Designing a minibinder against a clostridial hemerythrin domain

The chemical problem at this site is to cover exposed phenylalanine and methionine side chains while satisfying the polar groups scattered among them. The target is a hemerythrin domain-containing protein from Clostridia, and the site is mostly helical. All structures and binding effects here are predictions; none of these binders has been made or assayed.

Target sequence: MTIALLQKQHEQIHEIIQELLHVPQEKLEEKAFDISMKIGQLAGVLLFHLQSEDKFLYPNLMEHENSHIRSTAVAFTEEMGNLGEKFSAFKAKYMQPKNIKANPEKFRQDLGEIVAELKNRIEREEMELYPLLGK

Starting binder, 73 residues: SDDEELSPSARRLIRRAKSILRRAIEGEMSAEELKKEIDKFKEQAENFHNPKVLRIVKTFYQTFYGVLASLEQ

Modelled complex:
Amino acid sequence: MTIALLQKQHEQIHEIIQELLHVPQEKLEEKAFDISMKIGQLAGVLLFHLQSEDKFLYPNLMEHENSHIRSTAVAFTEEMGNLGEKFSAFKAKYMQPKNIKANPEKFRQDLGEIVAELKNRIEREEMELYPLLGK
Amino acid sequence: SDDEELSPSARRLIRRAKSILRRAIEGEMSAEELKKEIDKFKEQAENFHNPKVLRIVKTFYQTFYGVLASLEQ
């Protein structure tokens, strides 16, 4: 039940990411406002996802009898803090369409970097973190 | 979805949400003003039961709260 919710949120994050990546380079200025809105949606889904993990996943793992499981959960929360800071900087800049229009090439580079980190985090959650809940 | 025409009231709801988001993203709205507009949108959205409209409404909630979190920083 809890894993299914988290996985659905991951699917939506991937969908939003794909929509962002598929905007052609030559359309970035024209679609800057729509892109900023999509980044806002991504930020909202990520916010709800982190809240879901804080409520339904981490309390269980942080108090687990197995110390390896507890330390793994701690490591994931610390890593998430760093990613959260990077994403906050990204959204603060690009929720302003003017910053996309001013330098579309820089936007695409920054998008690629944050997307790579988000995808890596999602994969590790599914392969390394979520399976611990079933133990 | 796209092949079914939305009712006039549903189209007004969507236009309202887009207008709110434009003003918030362009710096024309404070966090407190956005909270008030979100509340009004929720009240209006409660009148809709069409699953397609409800999915669209969910997308707007995600976007509203993502934008709101940025304004509150």
């Amino acid at each position: 039940m809890t894993i299914a919710l988290l996985q659905k949120q991951h699917e939506q994050i991937h969908e939003i990411i794909q929509e962002l990546l598929h905007v052609p380079q030559e359309k970035l200025e024209e679609k800057a406002f729509d892109i900023s809105m999509k980044i806002g949606q991504l930020a909202g889904v990520l916010l709800f996802h982190l809240q879901s993990e804080d409520k339904f996943l981490y309390p269980n793992l942080m108090e687990h009898e197995n110390s390896h499981i507890r330390s793994t959960a701690v490591a994931f929360t610390e890593e998430m803090g760093n990613l959260g800071e990077k994403f906050s900087a990204f959204k603060a800049k690009y929720m302003q369409p003017k910053n996309i229009k001013a330098n579309p090439e820089k936007f695409r580079q920054d998008l690629g970097e944050i997307v790579a980190e988000l995808k890596n985090r999602i994969e590790r959650e599914e392969m390394e973190l979520y399976p611990l809940l079933g133990k | 979805s796209d092949d079914e025409e939305l009712s006039p009231s549903a189209r007004r709801l969507i236009r309202r949400a887009k207008s709110i988001l434009r003003r918030a993203i362009e710096g024309e709205m404070s966090a407190e003003e956005l909270k008030k507009e979100i509340d009004k949108f929720k009240e209006q959205a409660e009148n809709f039961h069409n699953p397609k409209v409800l999915r669209i409404v969910k997308t707007f909630y995600q976007t509203f709260y993502g934008v709101l979190a940025s304004l509150e920083q």

The binder meets the target with helices 1 and 3. Each design changes the binder and is compared with the baseline, the best design up to that point.

Design 1. Ser70Asn alters a helix 3 residue that only grazes target Lys91 and Met95. Computed binding goes up, and this design becomes the baseline. Asn70 rests against Met95, and binder Gln73 gains a hydrogen bond to Lys91. The slightly longer side chain probably closes a gap.

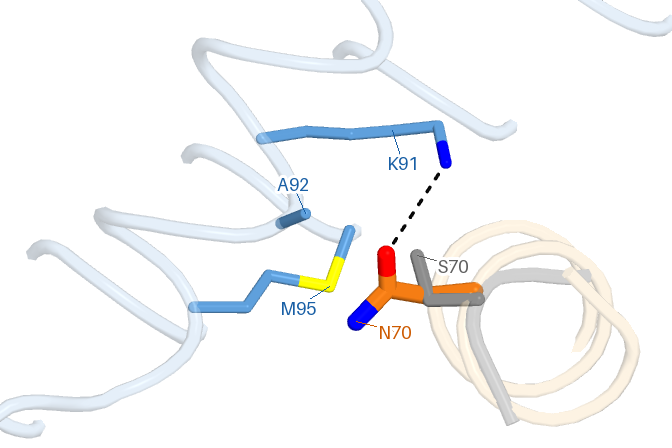
Ser70Asn beside target Lys91, Ala92 and Met95, with the old side chain gray, the new one orange and target residues blue. These views use one predicted model apiece and draw its polar contacts as dashes; the text goes by what most predictions agree on, which may be fewer bonds.

Design 2. Asn70His replaces the new contact with target Met95. The modelled interaction gets weaker, so Asn70 stays. Histidine reaches target Ala92 as well as Met95, while binder Gln73 trades its hydrogen bond with target Lys91 for one with Ser88. The rigid ring may fit less comfortably despite touching more.

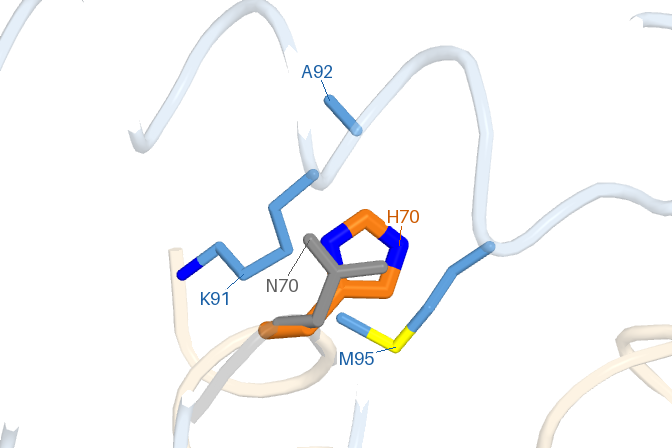
Asn70His with target Lys91, Ala92 and Met95.

Design 3. Val67Leu enlarges a helix 3 residue in marginal contact with target Gly40 and Met95. The change is predicted to be very harmful and is discarded. Leucine lies against Met95, and binder Leu21 settles onto target Met37. These gains do not explain the result.

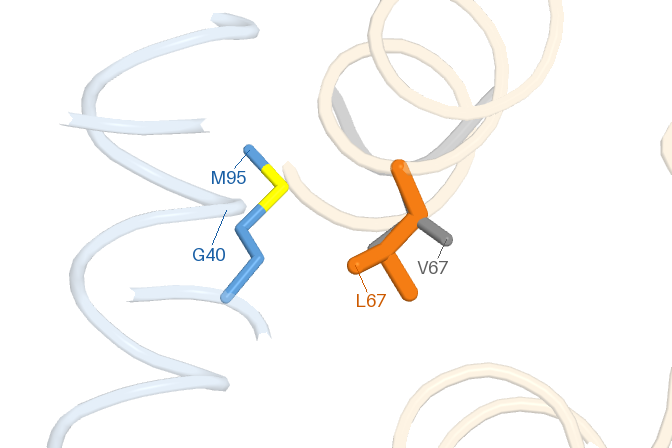
Val67Leu with target Gly40 and Met95.

Design 4. Arg22Lys + Val67Asn changes a helix 1 arginine lying against target Phe33, along with the valine near target Gly40 and Met95. Computed binding goes down sharply, and both are dropped. No reliable bound arrangement emerges. Lysine lacks arginine's flat guanidinium group and asparagine brings polarity to a nonpolar position; either could be responsible.

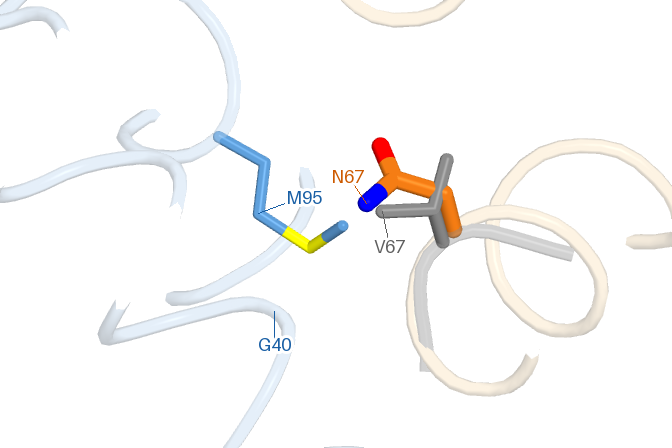
Val67Asn with target Gly40 and Met95.

Design 5. Thr63Trp puts a large aromatic side chain on helix 3, where threonine touches target Gln41. This is computed to be strongly unfavorable, and Thr63 stays. The binder can no longer be placed with confidence, probably because the indole needs more room than the target helix leaves.

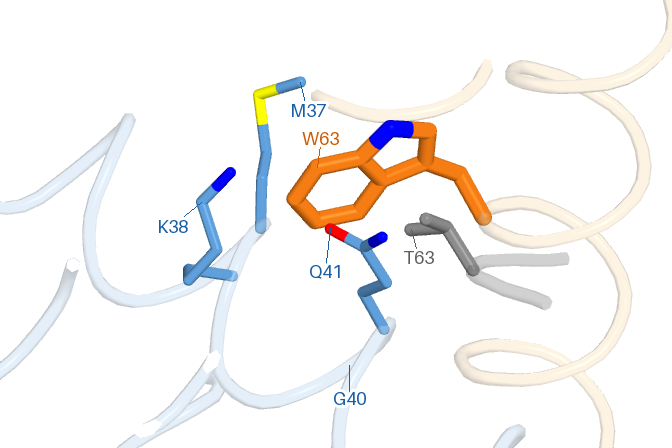
Thr63Trp with target Met37, Lys38, Gly40 and Gln41.

Design 6. Gly66Leu adds a side chain where helix 3 skims target Gly40, Ala43, Gly44 and Met95. The change is predicted to be severely damaging and is rejected. The binding geometry becomes uncertain. Glycines and alanines let helices approach closely, and leucine would plausibly wedge these two apart.

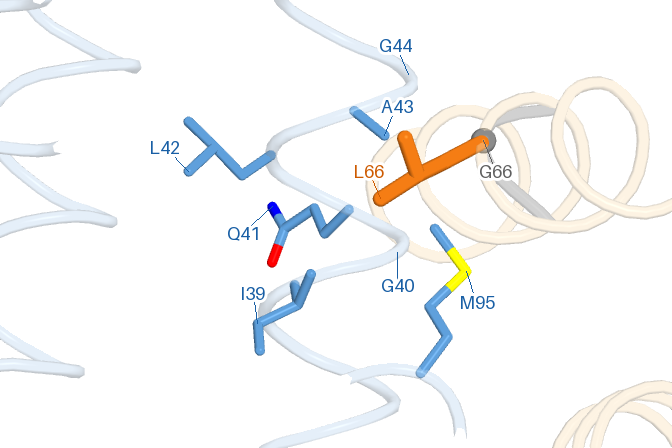
Gly66Leu laid onto the baseline's pose, near target Gly40, Ala43, Gly44 and Met95.

Design 7. Leu21Ser + Gln62Phe alters both helices. Leu21 brushes target Met37, while Gln62 hydrogen-bonds to target Gln12 and Gln41 and touches Val45 and Phe48. The modelled interaction gets much weaker, so neither is kept. Ser21 touches Met37, and Phe62 meets Gln41, Gly44, Val45 and Phe48, but both hydrogen bonds disappear and binder Tyr65 leaves Phe48. The lost bonds may matter, as may the smaller residue at 21.

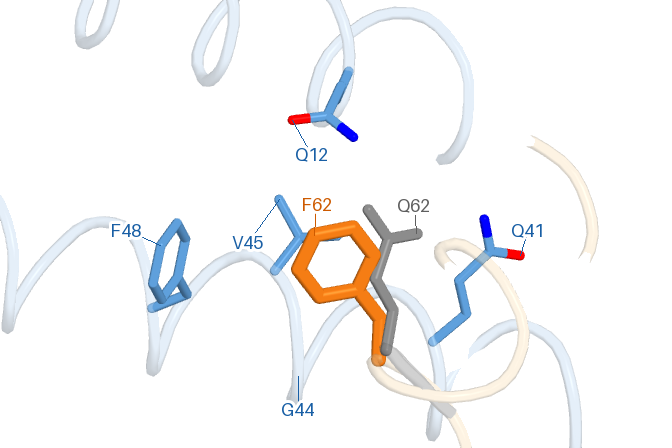
Gln62Phe with target Gln12, Gln41, Gly44, Val45 and Phe48.

Design 8. Ala69Ile enlarges a helix 3 residue with no consistent target contact. It is predicted to be tolerated, without benefit, and the baseline stands. Isoleucine reaches target Leu47 and Lys91, and binder Gln73 gains a hydrogen bond to target Ser88. There seems to be room here, but little reward for filling it.

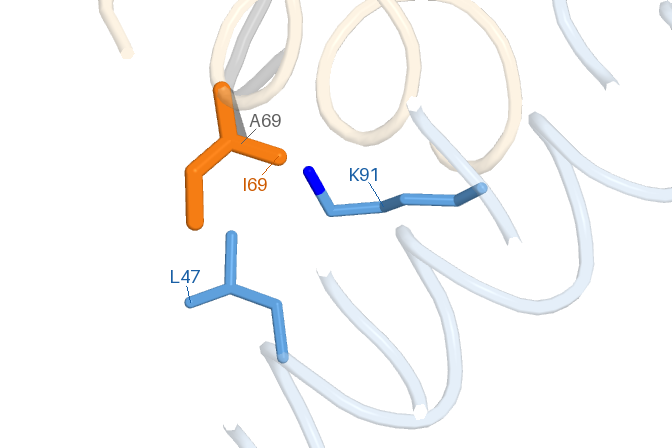
Ala69Ile with target Leu47 and Lys91.

Design 9. Leu21Phe replaces the leucine that lightly touches target Met37. Computed binding stays about level, and Leu21 is retained. Phenylalanine covers target Phe33, Ser36 and Met37. Binder Lys18 gains contact with Phe33 and Met37, and binder Ile25 forms a backbone hydrogen bond to target Gln96. However, Ile25 leaves Phe33 and Met37, and binder Gln62 leaves target Phe48, so gains and losses may cancel.

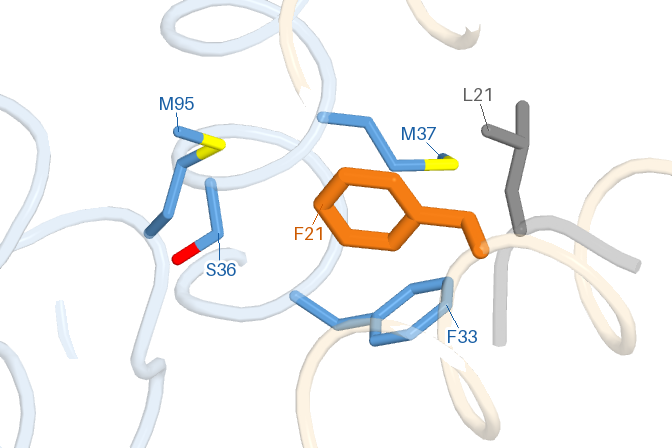
Leu21Phe with target Phe33, Ser36, Met37 and Met95.

Design 10. Ile25Phe + Ala69Asp changes a helix 1 residue touching target Phe33, Ser36, Met37 and Pro97, plus the alanine that has no regular partner. The pair is predicted to be advantageous and joins Asn70 in the baseline. Phe25 keeps those contacts and adds target Met95, while Asp69 touches target Leu47 and forms a salt bridge with Lys91. Binder Lys18 and Leu21 gain contacts, though Gln62 loses target Phe48 and Gln73 its bond to Lys91. Broader nonpolar coverage and charge pairing are both plausible causes.

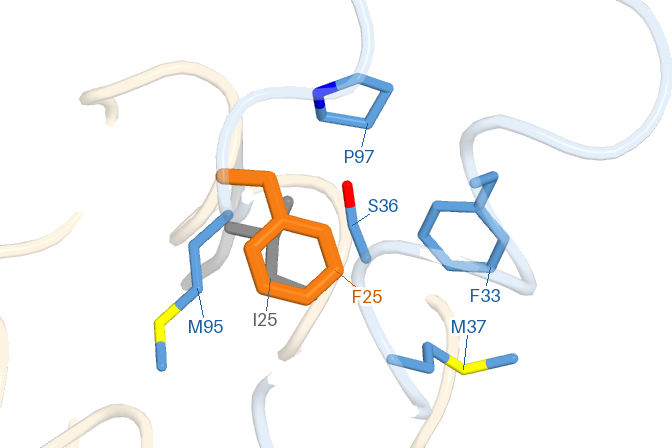
Ile25Phe with target Phe33, Ser36, Met37, Met95 and Pro97.

Design 11. Thr63Tyr + Gln73Asn changes the threonine now nestled against target Met37, Gly40 and Gln41, and the terminal glutamine hydrogen-bonded to target Ser88. Computed binding goes down steeply, and the pair is discarded. The model finds no dependable placement. Crowding at 63 would agree with the tryptophan result, although the shorter residue at 73 may contribute.

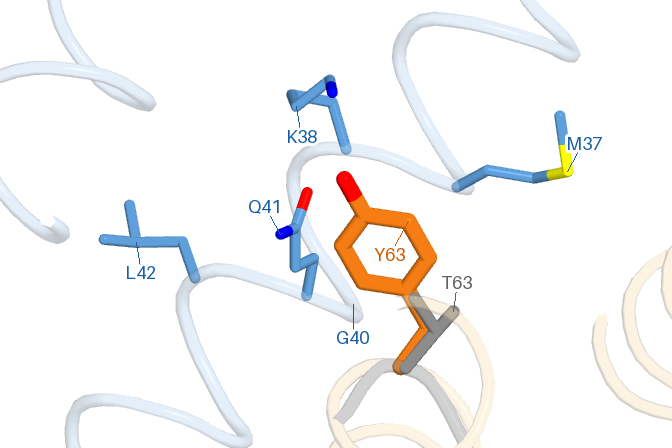
Thr63Tyr laid onto the baseline's pose, near target Met37, Gly40 and Gln41.

Design 12. Phe25Arg substitutes a charged side chain for the ring touching target Phe33, Ser36, Met37, Met95 and Pro97. This is predicted to be highly damaging, so Phe25 remains. The complex loses its well-defined arrangement. Burying a charge in this largely nonpolar patch probably costs too much lost hydration.

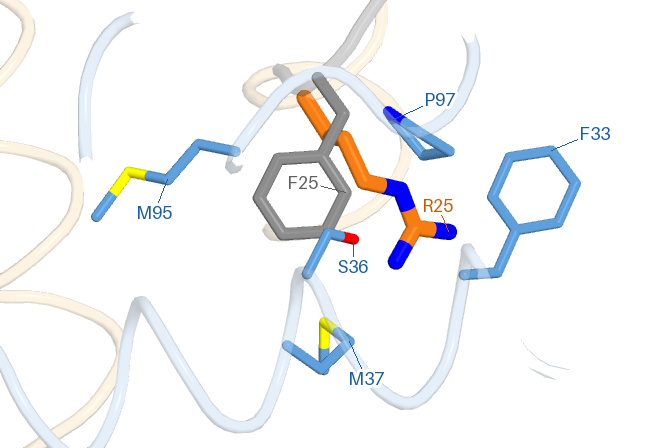
Phe25Arg with target Phe33, Ser36, Met37, Met95 and Pro97.

Design 13. Gly66Ser + Asn70Asp alters the glycine facing target Gly40, Ala43, Gly44 and Met95, and the asparagine against target Lys91 and Met95. The combination is computed to be very unfavorable and is dropped. Ser66 touches Gly40 and Ala43 and hydrogen-bonds to the Gly40 backbone; Asp70 forms a salt bridge with Lys91 but leaves Met95. Binder Leu21 and Val67 gain contacts, while Gln62, Thr63 and Tyr65 lose target Gln12, Gln41 and Phe48, respectively. Even serine may displace helix 3, but the two changes cannot be separated.

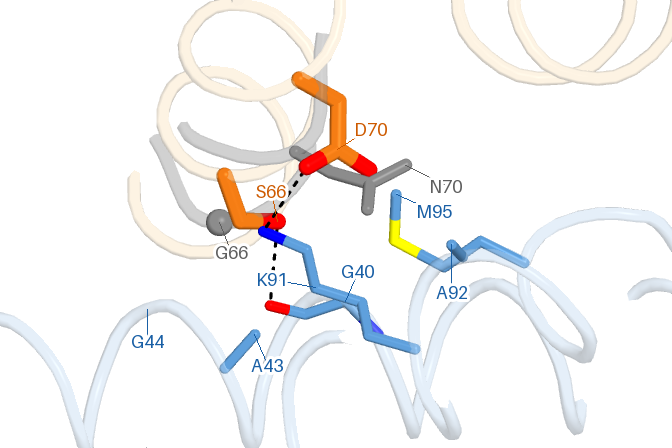
Gly66Ser + Asn70Asp with target Gly40, Ala43, Gly44, Lys91, Ala92 and Met95.

Design 14. Thr63His places a smaller, polar ring where threonine meets target Met37, Gly40 and Gln41. The modelled interaction gets far weaker, and threonine is kept. Again the binder's position is unresolved. All three rings tried here give this result, suggesting a tight limit on size.

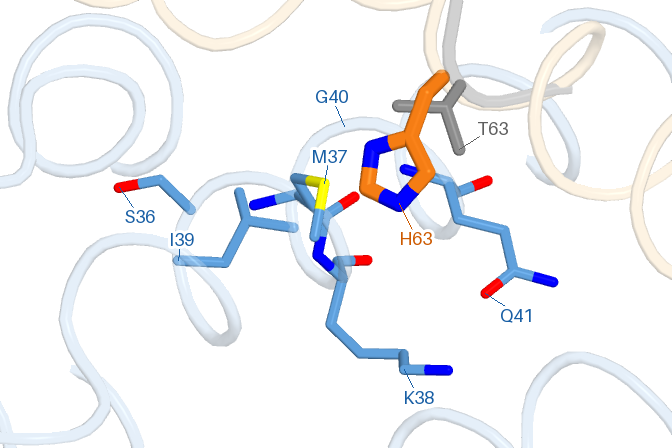
Thr63His laid onto the baseline's pose, near target Met37, Gly40 and Gln41.

Design 15. Asp69Ser removes the carboxylate from a residue that touches target Leu47 and pairs with Lys91. The change is predicted to be harmless but no improvement, so Asp69 stays. Serine hydrogen-bonds to Lys91 instead. The salt bridge thus appears dispensable, which hints that Phe25 supplied much of the gain in design 10.

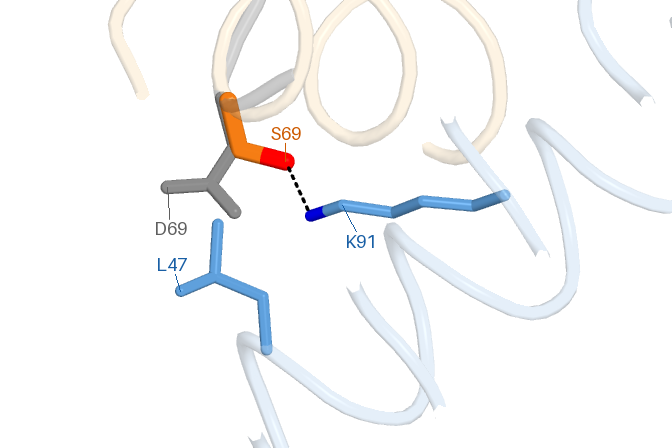
Asp69Ser with target Leu47 and Lys91.

Design 16. Tyr65Met replaces a helix 3 ring resting on target Phe48. Computed binding is essentially unchanged, and the baseline keeps tyrosine. Methionine makes the same contact, suggesting that nonpolar surface serves here without an aromatic ring.

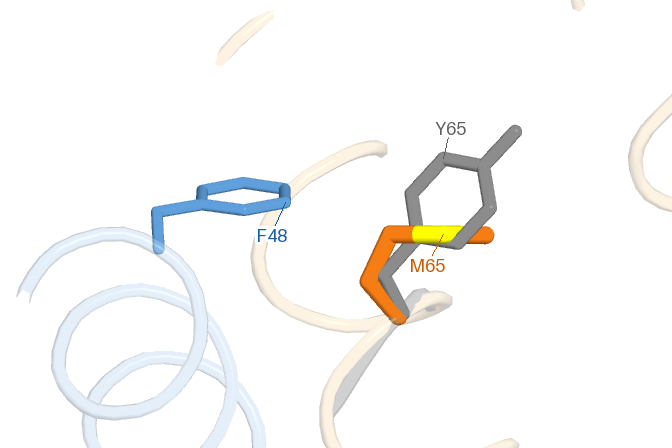
Tyr65Met with target Phe48.

Design 17. Lys18Pro + Arg22Gln changes two helix 1 residues that touch target Phe33, with Lys18 also reaching Met37. The pair is predicted to be extremely harmful and is set aside. No trustworthy complex results. Proline lacks the backbone NH that a helix needs and may distort helix 1, though losing arginine could also matter.

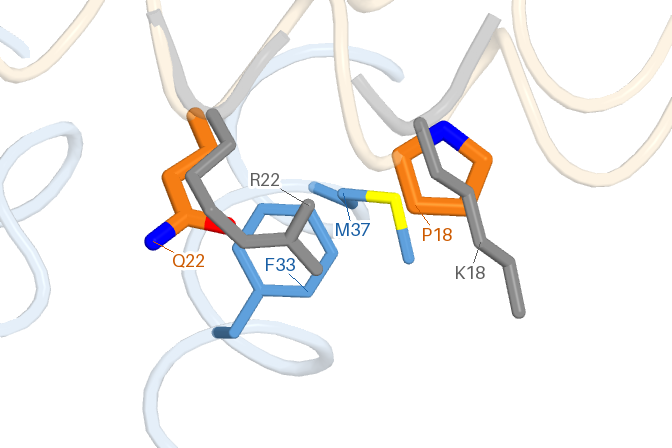
Lys18Pro + Arg22Gln laid onto the baseline's pose, near target Phe33 and Met37.

Design 18. Leu21Thr puts a shorter, polar residue where leucine meets target Met37. Computed binding goes down markedly, and Leu21 stays. Threonine still touches Met37, but binder Thr63 loses target Gln41. Since phenylalanine is tolerated here and the serine-containing design fares poorly, a sizeable hydrophobic residue may be needed to support the two helices.

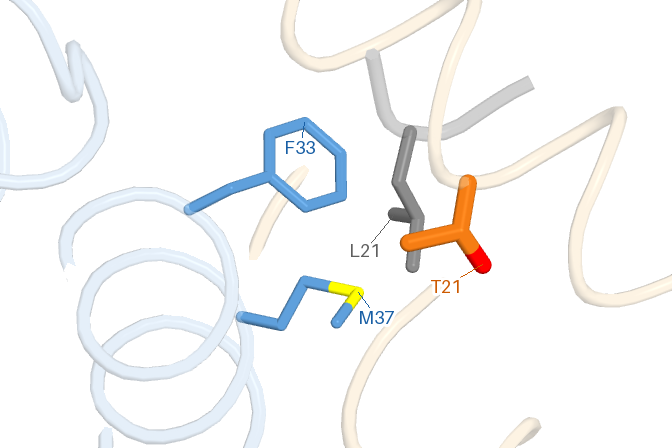
Leu21Thr with target Phe33 and Met37.

The best design overall is design 10, carrying Ile25Phe + Ala69Asp + Ser70Asn. Its predicted binding is far stronger than that of the starting binder, and its interface is modelled with confidence.

Final binder: SDDEELSPSARRLIRRAKSILRRAFEGEMSAEELKKEIDKFKEQAENFHNPKVLRIVKTFYQTFYGVLDNLEQ

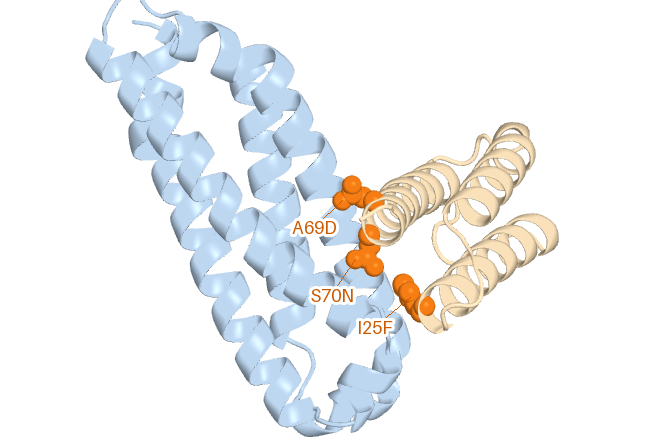
The final complex, with the target pale blue, the binder pale orange and side chains that differ from the start as orange spheres.

On binder helix 1, the predictions favor hydrophobic cover for the target patch around Phe33, Met37, Met95 and Pro97: phenylalanine at 25, and leucine or phenylalanine at 21. Lys18 and Arg22 flank this patch and were only replaced in paired changes, so their individual importance is uncertain.

On binder helix 3, the predictions favor a close fit to the target helix bearing Gly40 and Gly44, with threonine at 63, glycine at 66 and valine at 67. Gln62 supplies hydrogen bonds to target Gln12 and Gln41, and asparagine is the preferred residue at 70, beside target Lys91 and Met95. There is more freedom at 65, where tyrosine or methionine covers target Phe48, and at 69, which accepts nonpolar, polar or acidic side chains. The predictions argue against arginine at 25, small polar residues at 21, rings at 63 or 70, and added bulk at 66 or 67.